# Substitutions in a nanobody against a cupin domain

The surface this nanobody covers is a largely nonpolar patch of strands and neighboring loops, with histidines set among them. It belongs to a cupin type-2 domain-containing protein from Pseudomonadota.

Target sequence: MSTLNNIFLASLLAMLSTTALAHSPAGEEKLTSLVDATLPAQVWVNAKALHVQFAPGASAAPHTHPGPVFVVVVAGKVESSLDGGKVESYSVGDAWYEAPGQEHRVARNASQTEPAAVVAWLLSDGKTPLVKPLGVPAAR

Starting nanobody: QLQLVESGGGLVQAGGSMRLSCAASGSISNSAMGWHRQAPGKQRELVAAISSGGTYYDDSVKGRFTISRDNTKNTVYLQMNSLKVEDTAVYYCARLDEVFMMVWYWGQGTQVTVSS

Every structure here is predicted, and every binding outcome is inferred from those predictions rather than measured. Numbering is sequential along each chain, with no antibody scheme applied.

The binder starts with V99, F100, M101 and M102 of its CDR3 loop against the target, joined by Y56 of CDR2. Each variant is made from, and compared with, the best design so far, called the template.

## G53K and F100L

Binder G53, in CDR2, grazes target P129. F100 rests against target V52, H63, V71 and V118, and its backbone hydrogen-bonds to H63. The variant ranks worse and is set aside. It cannot be placed reliably on the target, so contacts do not reveal whether the added charge or the lost ring is responsible.

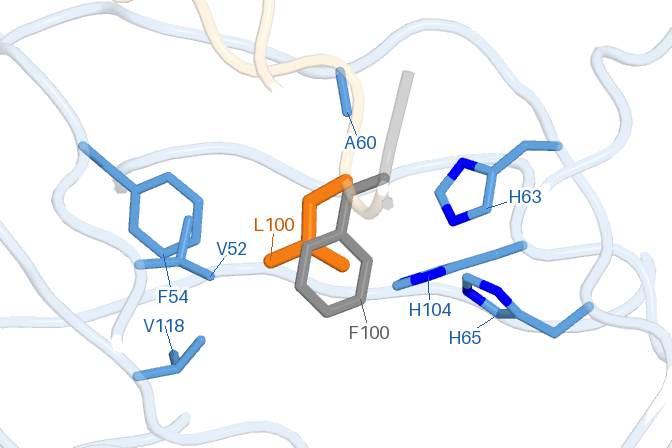
F100L is shown with the old side chain gray, the new one orange, and target residues including V52, H63 and V118 blue. In every panel, a dashed line is a polar contact in that particular model; a bond that most other predictions lack is treated as absent in the text.

## Y56I and F100T

Binder Y56 lies against target P133 and L134 and becomes isoleucine, while F100, beside target V52 and H63, becomes threonine. This pair comes out behind in the prediction. Its binding geometry is uncertain, though removing both aromatic rings may sacrifice too much nonpolar surface.

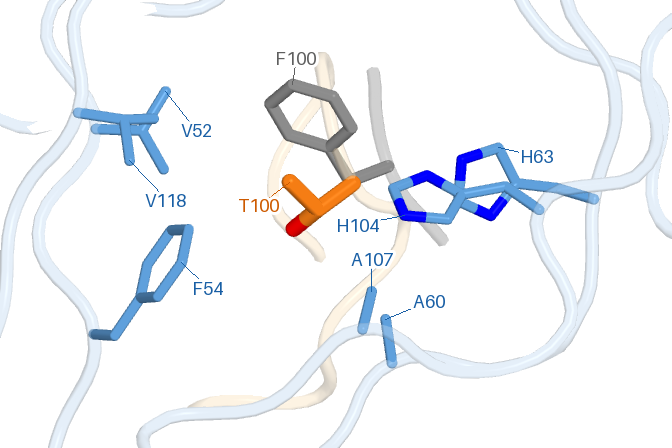
F100T is shown among target V52, F54, H63 and V118.

## E98K

Binder E98, in CDR3, only brushes target V131, and lysine reverses its charge. The substitution is computed to be unfavorable. No dependable complex emerges, but with so little packing to lose, an effect on electrostatics or loop shape is plausible.

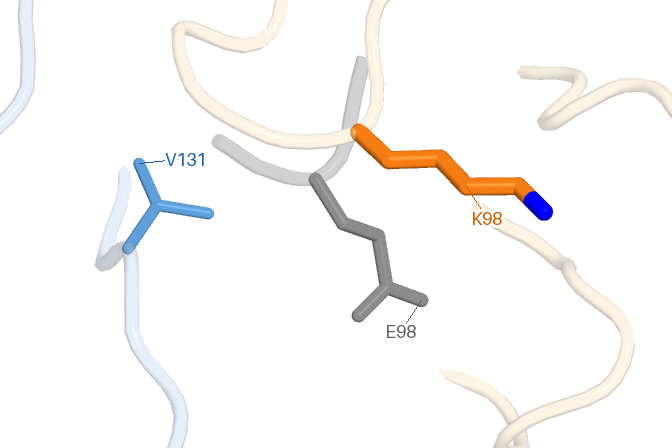
E98K appears beside target V131.

## E98K and F100T

The charge reversal near target V131 now accompanies removal of the binder ring that meets target V52 and V71. Together they are expected to reduce affinity. The new contacts are uncertain, and because E98K loses by itself, the result says little about threonine.

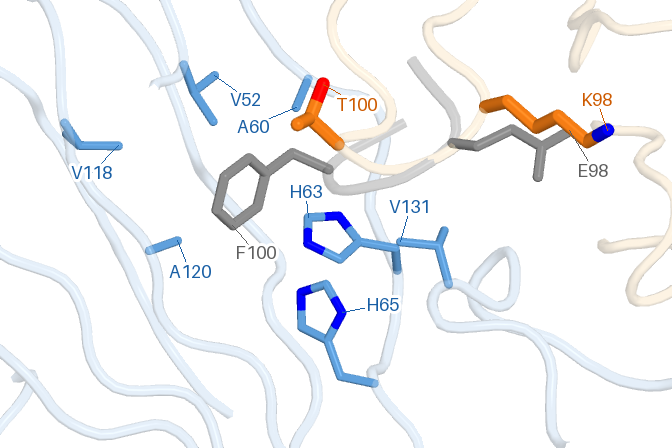
F100T and E98K are drawn with target V52, H63 and V131.

## F100T and M102L

Binder M102 touches target F54, S59 and A60. It becomes leucine, while threonine replaces F100 next to target H63. The template stays, as this variant ranks worse. Without a trustworthy placement, the effect of leucine's branched shape cannot be separated from loss of the ring.

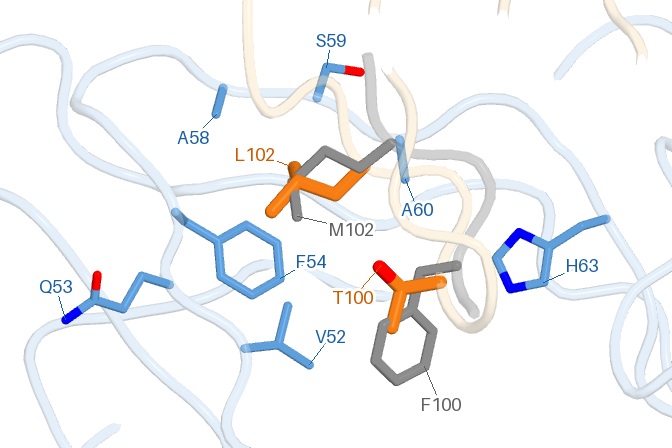
F100T and M102L are shown near target V52, F54, A60 and H63.

## G53E and F100T

Glutamate replaces binder G53 near target P129, and threonine replaces F100 against target V52 and V118. The combination is computed to be unfavorable, and its position on the target is unresolved. Both charges have now appeared at position 53 in losing pairs. Glycine's small size or flexibility may matter, but neither variant isolates it.

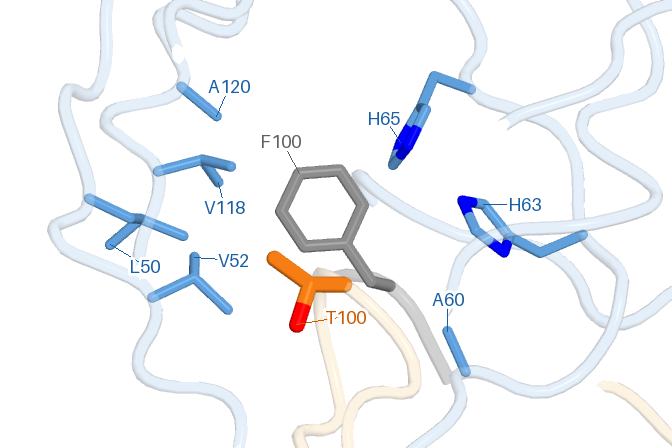
F100T is drawn with target L50, V52, H63 and H65.

## E98V and V99R

Valine removes the charge of binder E98, at the fringe of target V131. Arginine replaces V99, which sits against target L50 and L122. In the prediction, the variant comes out behind, with no convincing docked arrangement. A positive charge may suit those leucines poorly, or the missing glutamate may be the problem.

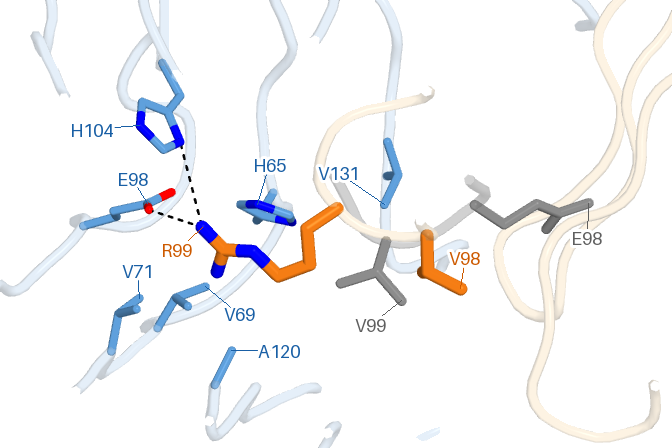
V99R and E98V appear with target H65, V71, H104 and V131.

## Y56T and M102W

Binder Y56, against target P133 and L134, shrinks to threonine, while M102, against target F54, S59 and A60, grows to tryptophan. These substitutions are expected to reduce affinity. The modelled complex is too uncertain to read, leaving lost packing at 56 and crowding at 102 as possibilities.

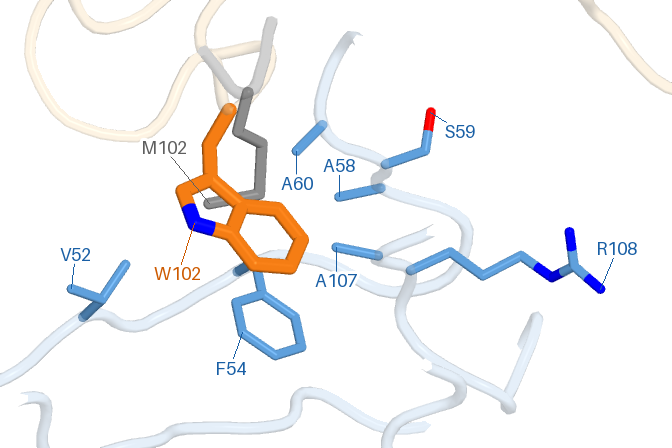
M102W is shown with target F54, S59, A60 and R108.

## F100T and M101Y

Binder M101 forms a backbone-to-backbone hydrogen bond with target A61 and nestles against A61, H63, V131 and P133. It becomes tyrosine, and F100, also touching target H63, becomes threonine. The result ranks worse and has no reliable placement. A rigid ring may fit poorly where methionine can bend, although either substitution could contribute.

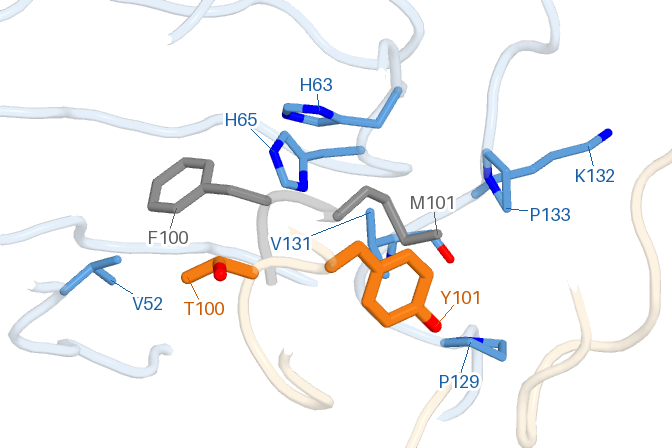
F100T and M101Y are laid onto the earlier design's pose, beside target H63, V131 and P133.

## V103I

Binder V103, in CDR3, makes glancing contact with target S59, and isoleucine lengthens it by one carbon. The variant ranks about the same, so the starting design remains the template. Its contacts cannot be assigned with confidence.

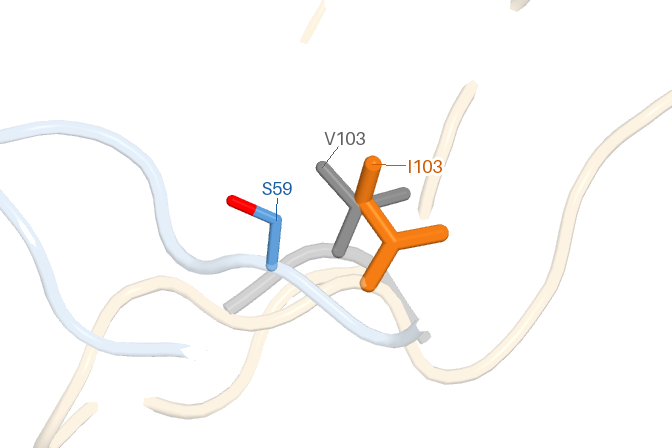
V103I appears next to target S59.

## Y56F and M102V

Binder Y56 loses its hydroxyl beside target P133 and L134, while valine shortens M102 beside target F54, S59 and A60. The pair comes out ahead in the prediction and becomes the template.

F56 keeps the old contacts and adds target G135, while V102 retains target F54 and A60 but releases S59. Aromatic rings pack well on proline, and compact valine may fit beside target F54 more easily than the larger residues tried. The gain belongs to the pair, since neither is tested alone.

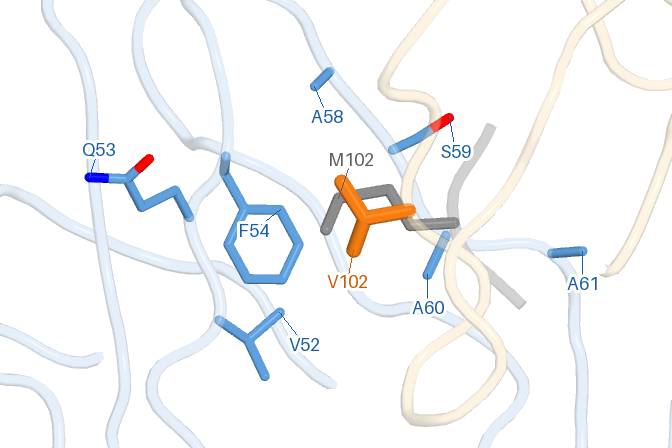
M102V is drawn with target V52, F54, S59 and A60.

## M101F

Phenylalanine replaces binder M101, which bonds to the backbone of target A61 and touches H63, V131 and P133. This single substitution is computed to be strongly unfavorable. No credible binding arrangement remains. Read alongside the tyrosine variant, it suggests that this space suits a slender, flexible chain better than a ring.

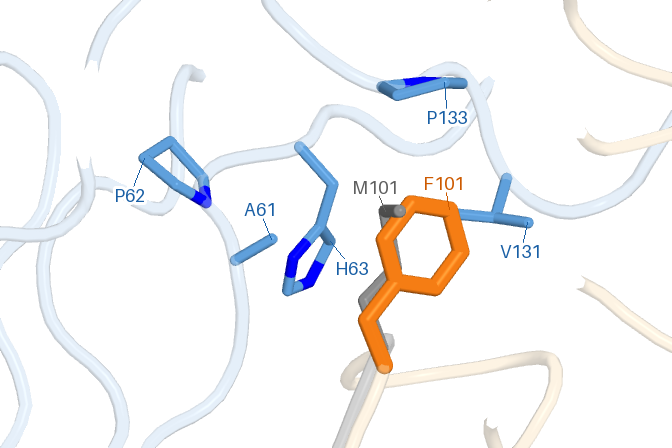
M101F is shown among target A61, H63, V131 and P133.

## F100T and W104D

In the current template, binder F100 is surrounded by target V52, H63, H65, V71, W96, H104, V118 and A120, while binder W104, in CDR3, leans on target Q53. With threonine and aspartate in their places, the variant ranks far worse and is dropped. Its placement is uncertain, but trading both large rings for small polar groups probably removes packing without replacing it.

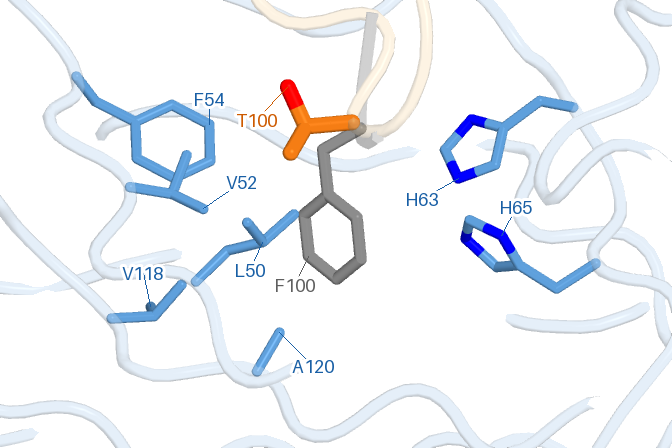
F100T appears with target V52, H63, H65 and A120.

## V99Y and F100T

Tyrosine replaces binder V99 against target L50 and L122, and threonine replaces F100 in its pocket around target V52 and H63. This variant is expected to enhance affinity greatly, and both substitutions are carried forward.

The binder shifts on the target. Y99 now lies against target K48, L50 and L130, whereas T100 only skims L50, V52, A60 and H63. Binder framework residue E45 reaches target V136, and D58 in CDR2 hydrogen-bonds to the V136 backbone. Binder V102 gains target V52, while binder S51 loses target P133.

Every earlier variant containing F100T loses, so context seems decisive. A small residue at 100 may permit a new seating that pays off when tyrosine supplies packing next door. Neither substitution can take sole credit.

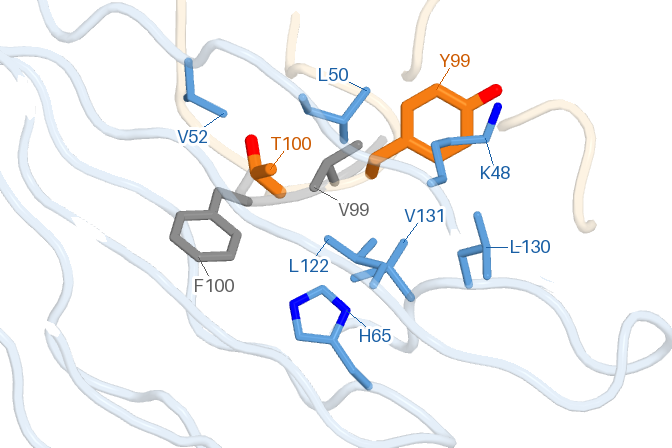
F100T and V99Y are drawn with target K48, L50, V52 and L130.

## E98K alongside Y99 and T100

Binder E98 still only brushes target V131 when lysine is introduced into the shifted template. The variant comes out far behind in the prediction. K98 makes the same marginal contact, but binder E45 and D58 both lose hold of target V136. The charge reversal may therefore act indirectly, by altering how the binder sits.

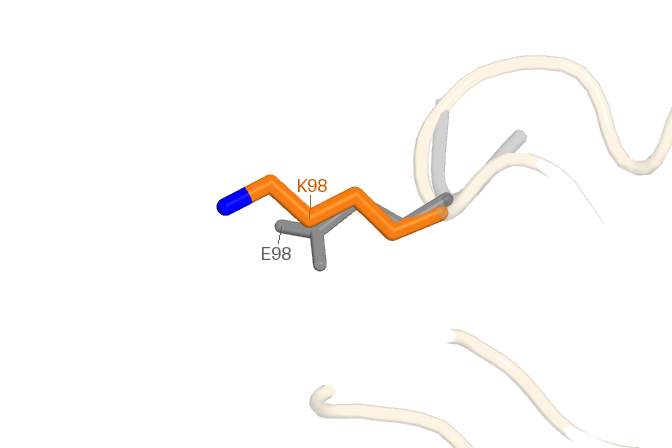
E98K is shown with no target residue close enough to draw.

## V103I alongside Y99 and T100

Binder V103 now shares a backbone-to-backbone hydrogen bond with target S59. Substituting isoleucine is computed to be favorable, and I103 joins the template. The same bond persists, so the contacts do not explain the gain. Since this substitution makes little difference in the starting design, its value probably depends on the changed surroundings.

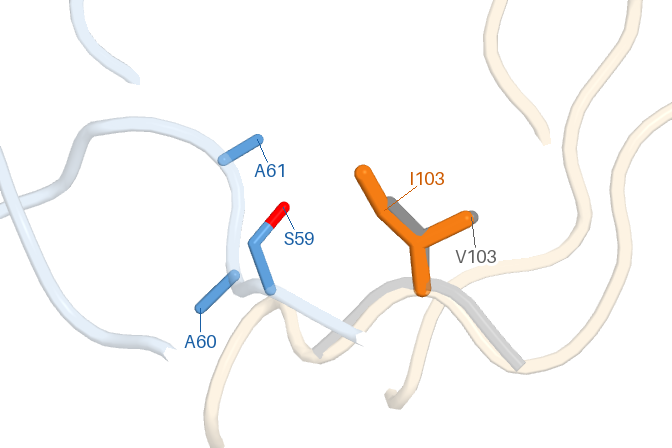
V103I appears beside target S59, A60 and A61.

## E98K alongside I103

With I103 in place, lysine replaces binder E98 at the edge of target V131. The substitution is expected to reduce affinity sharply and is not kept. K98 hardly engages V131. Binder A49, V102 and W104 gain contact with target P133, A60 and Q53 respectively, but binder E45 and D58 again lose target V136. The added packing apparently cannot offset what the charge reversal disturbs.

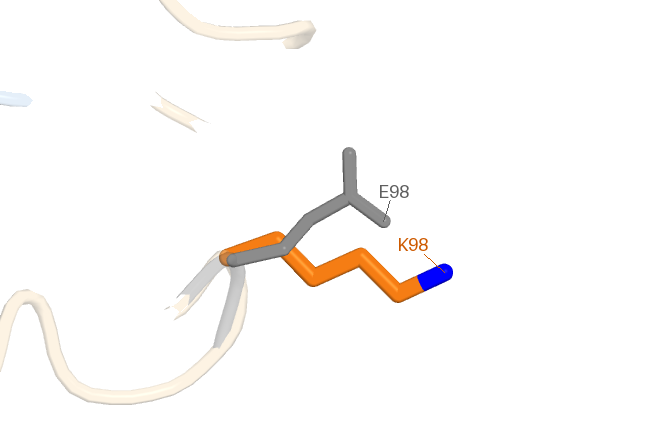
E98K is shown without target residues, as none is near enough to draw.

## The final design

The best design carries Y56F, V99Y, F100T, M102V and V103I. It ranks far better than the start, and its interface is predicted with confidence.

Final nanobody: QLQLVESGGGLVQAGGSMRLSCAASGSISNSAMGWHRQAPGKQRELVAAISSGGTFYDDSVKGRFTISRDNTKNTVYLQMNSLKVEDTAVYYCARLDEYTMVIWYWGQGTQVTVSS

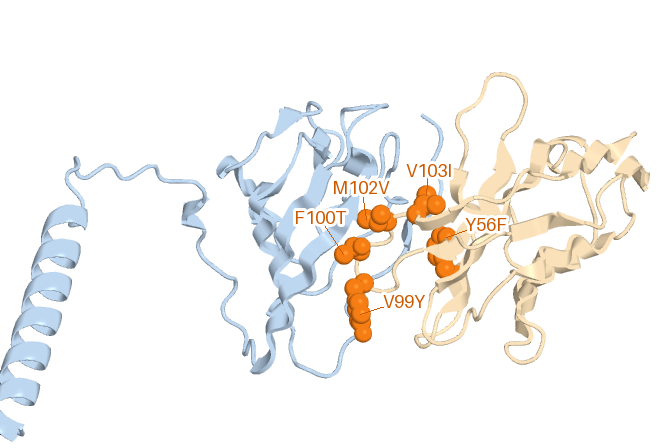
The whole final complex is shown with the target pale blue, the binder pale orange, and side chains that differ from the start as orange spheres.

## What this target wants from a binder

The predictions favor a CDR3 that combines backbone pairing with nonpolar packing. Binder M101 and I103 hydrogen-bond to the backbone of target A61 and S59. The preferred side chains are flexible methionine at 101, against target H63, V131 and P133; compact valine at 102, against target V52 and F54; and, in the shifted arrangement, isoleucine at 103. Tyrosine at 99, against target K48, L50 and L130, is favored together with small threonine at 100.

Outside CDR3, the favored design keeps an aromatic ring at binder position 56 over target P133 to G135, with binder E45 and D58 holding target V136.

The predictions argue most directly against lysine at binder position 98 and phenylalanine at 101. Evidence from paired substitutions also discourages charges at 53 or 99, nonaromatic residues at 56, leucine or tryptophan at 102, aspartate at 104, and shrinking F100 without the neighboring tyrosine. They favor keeping binder E98, even though it scarcely meets the target.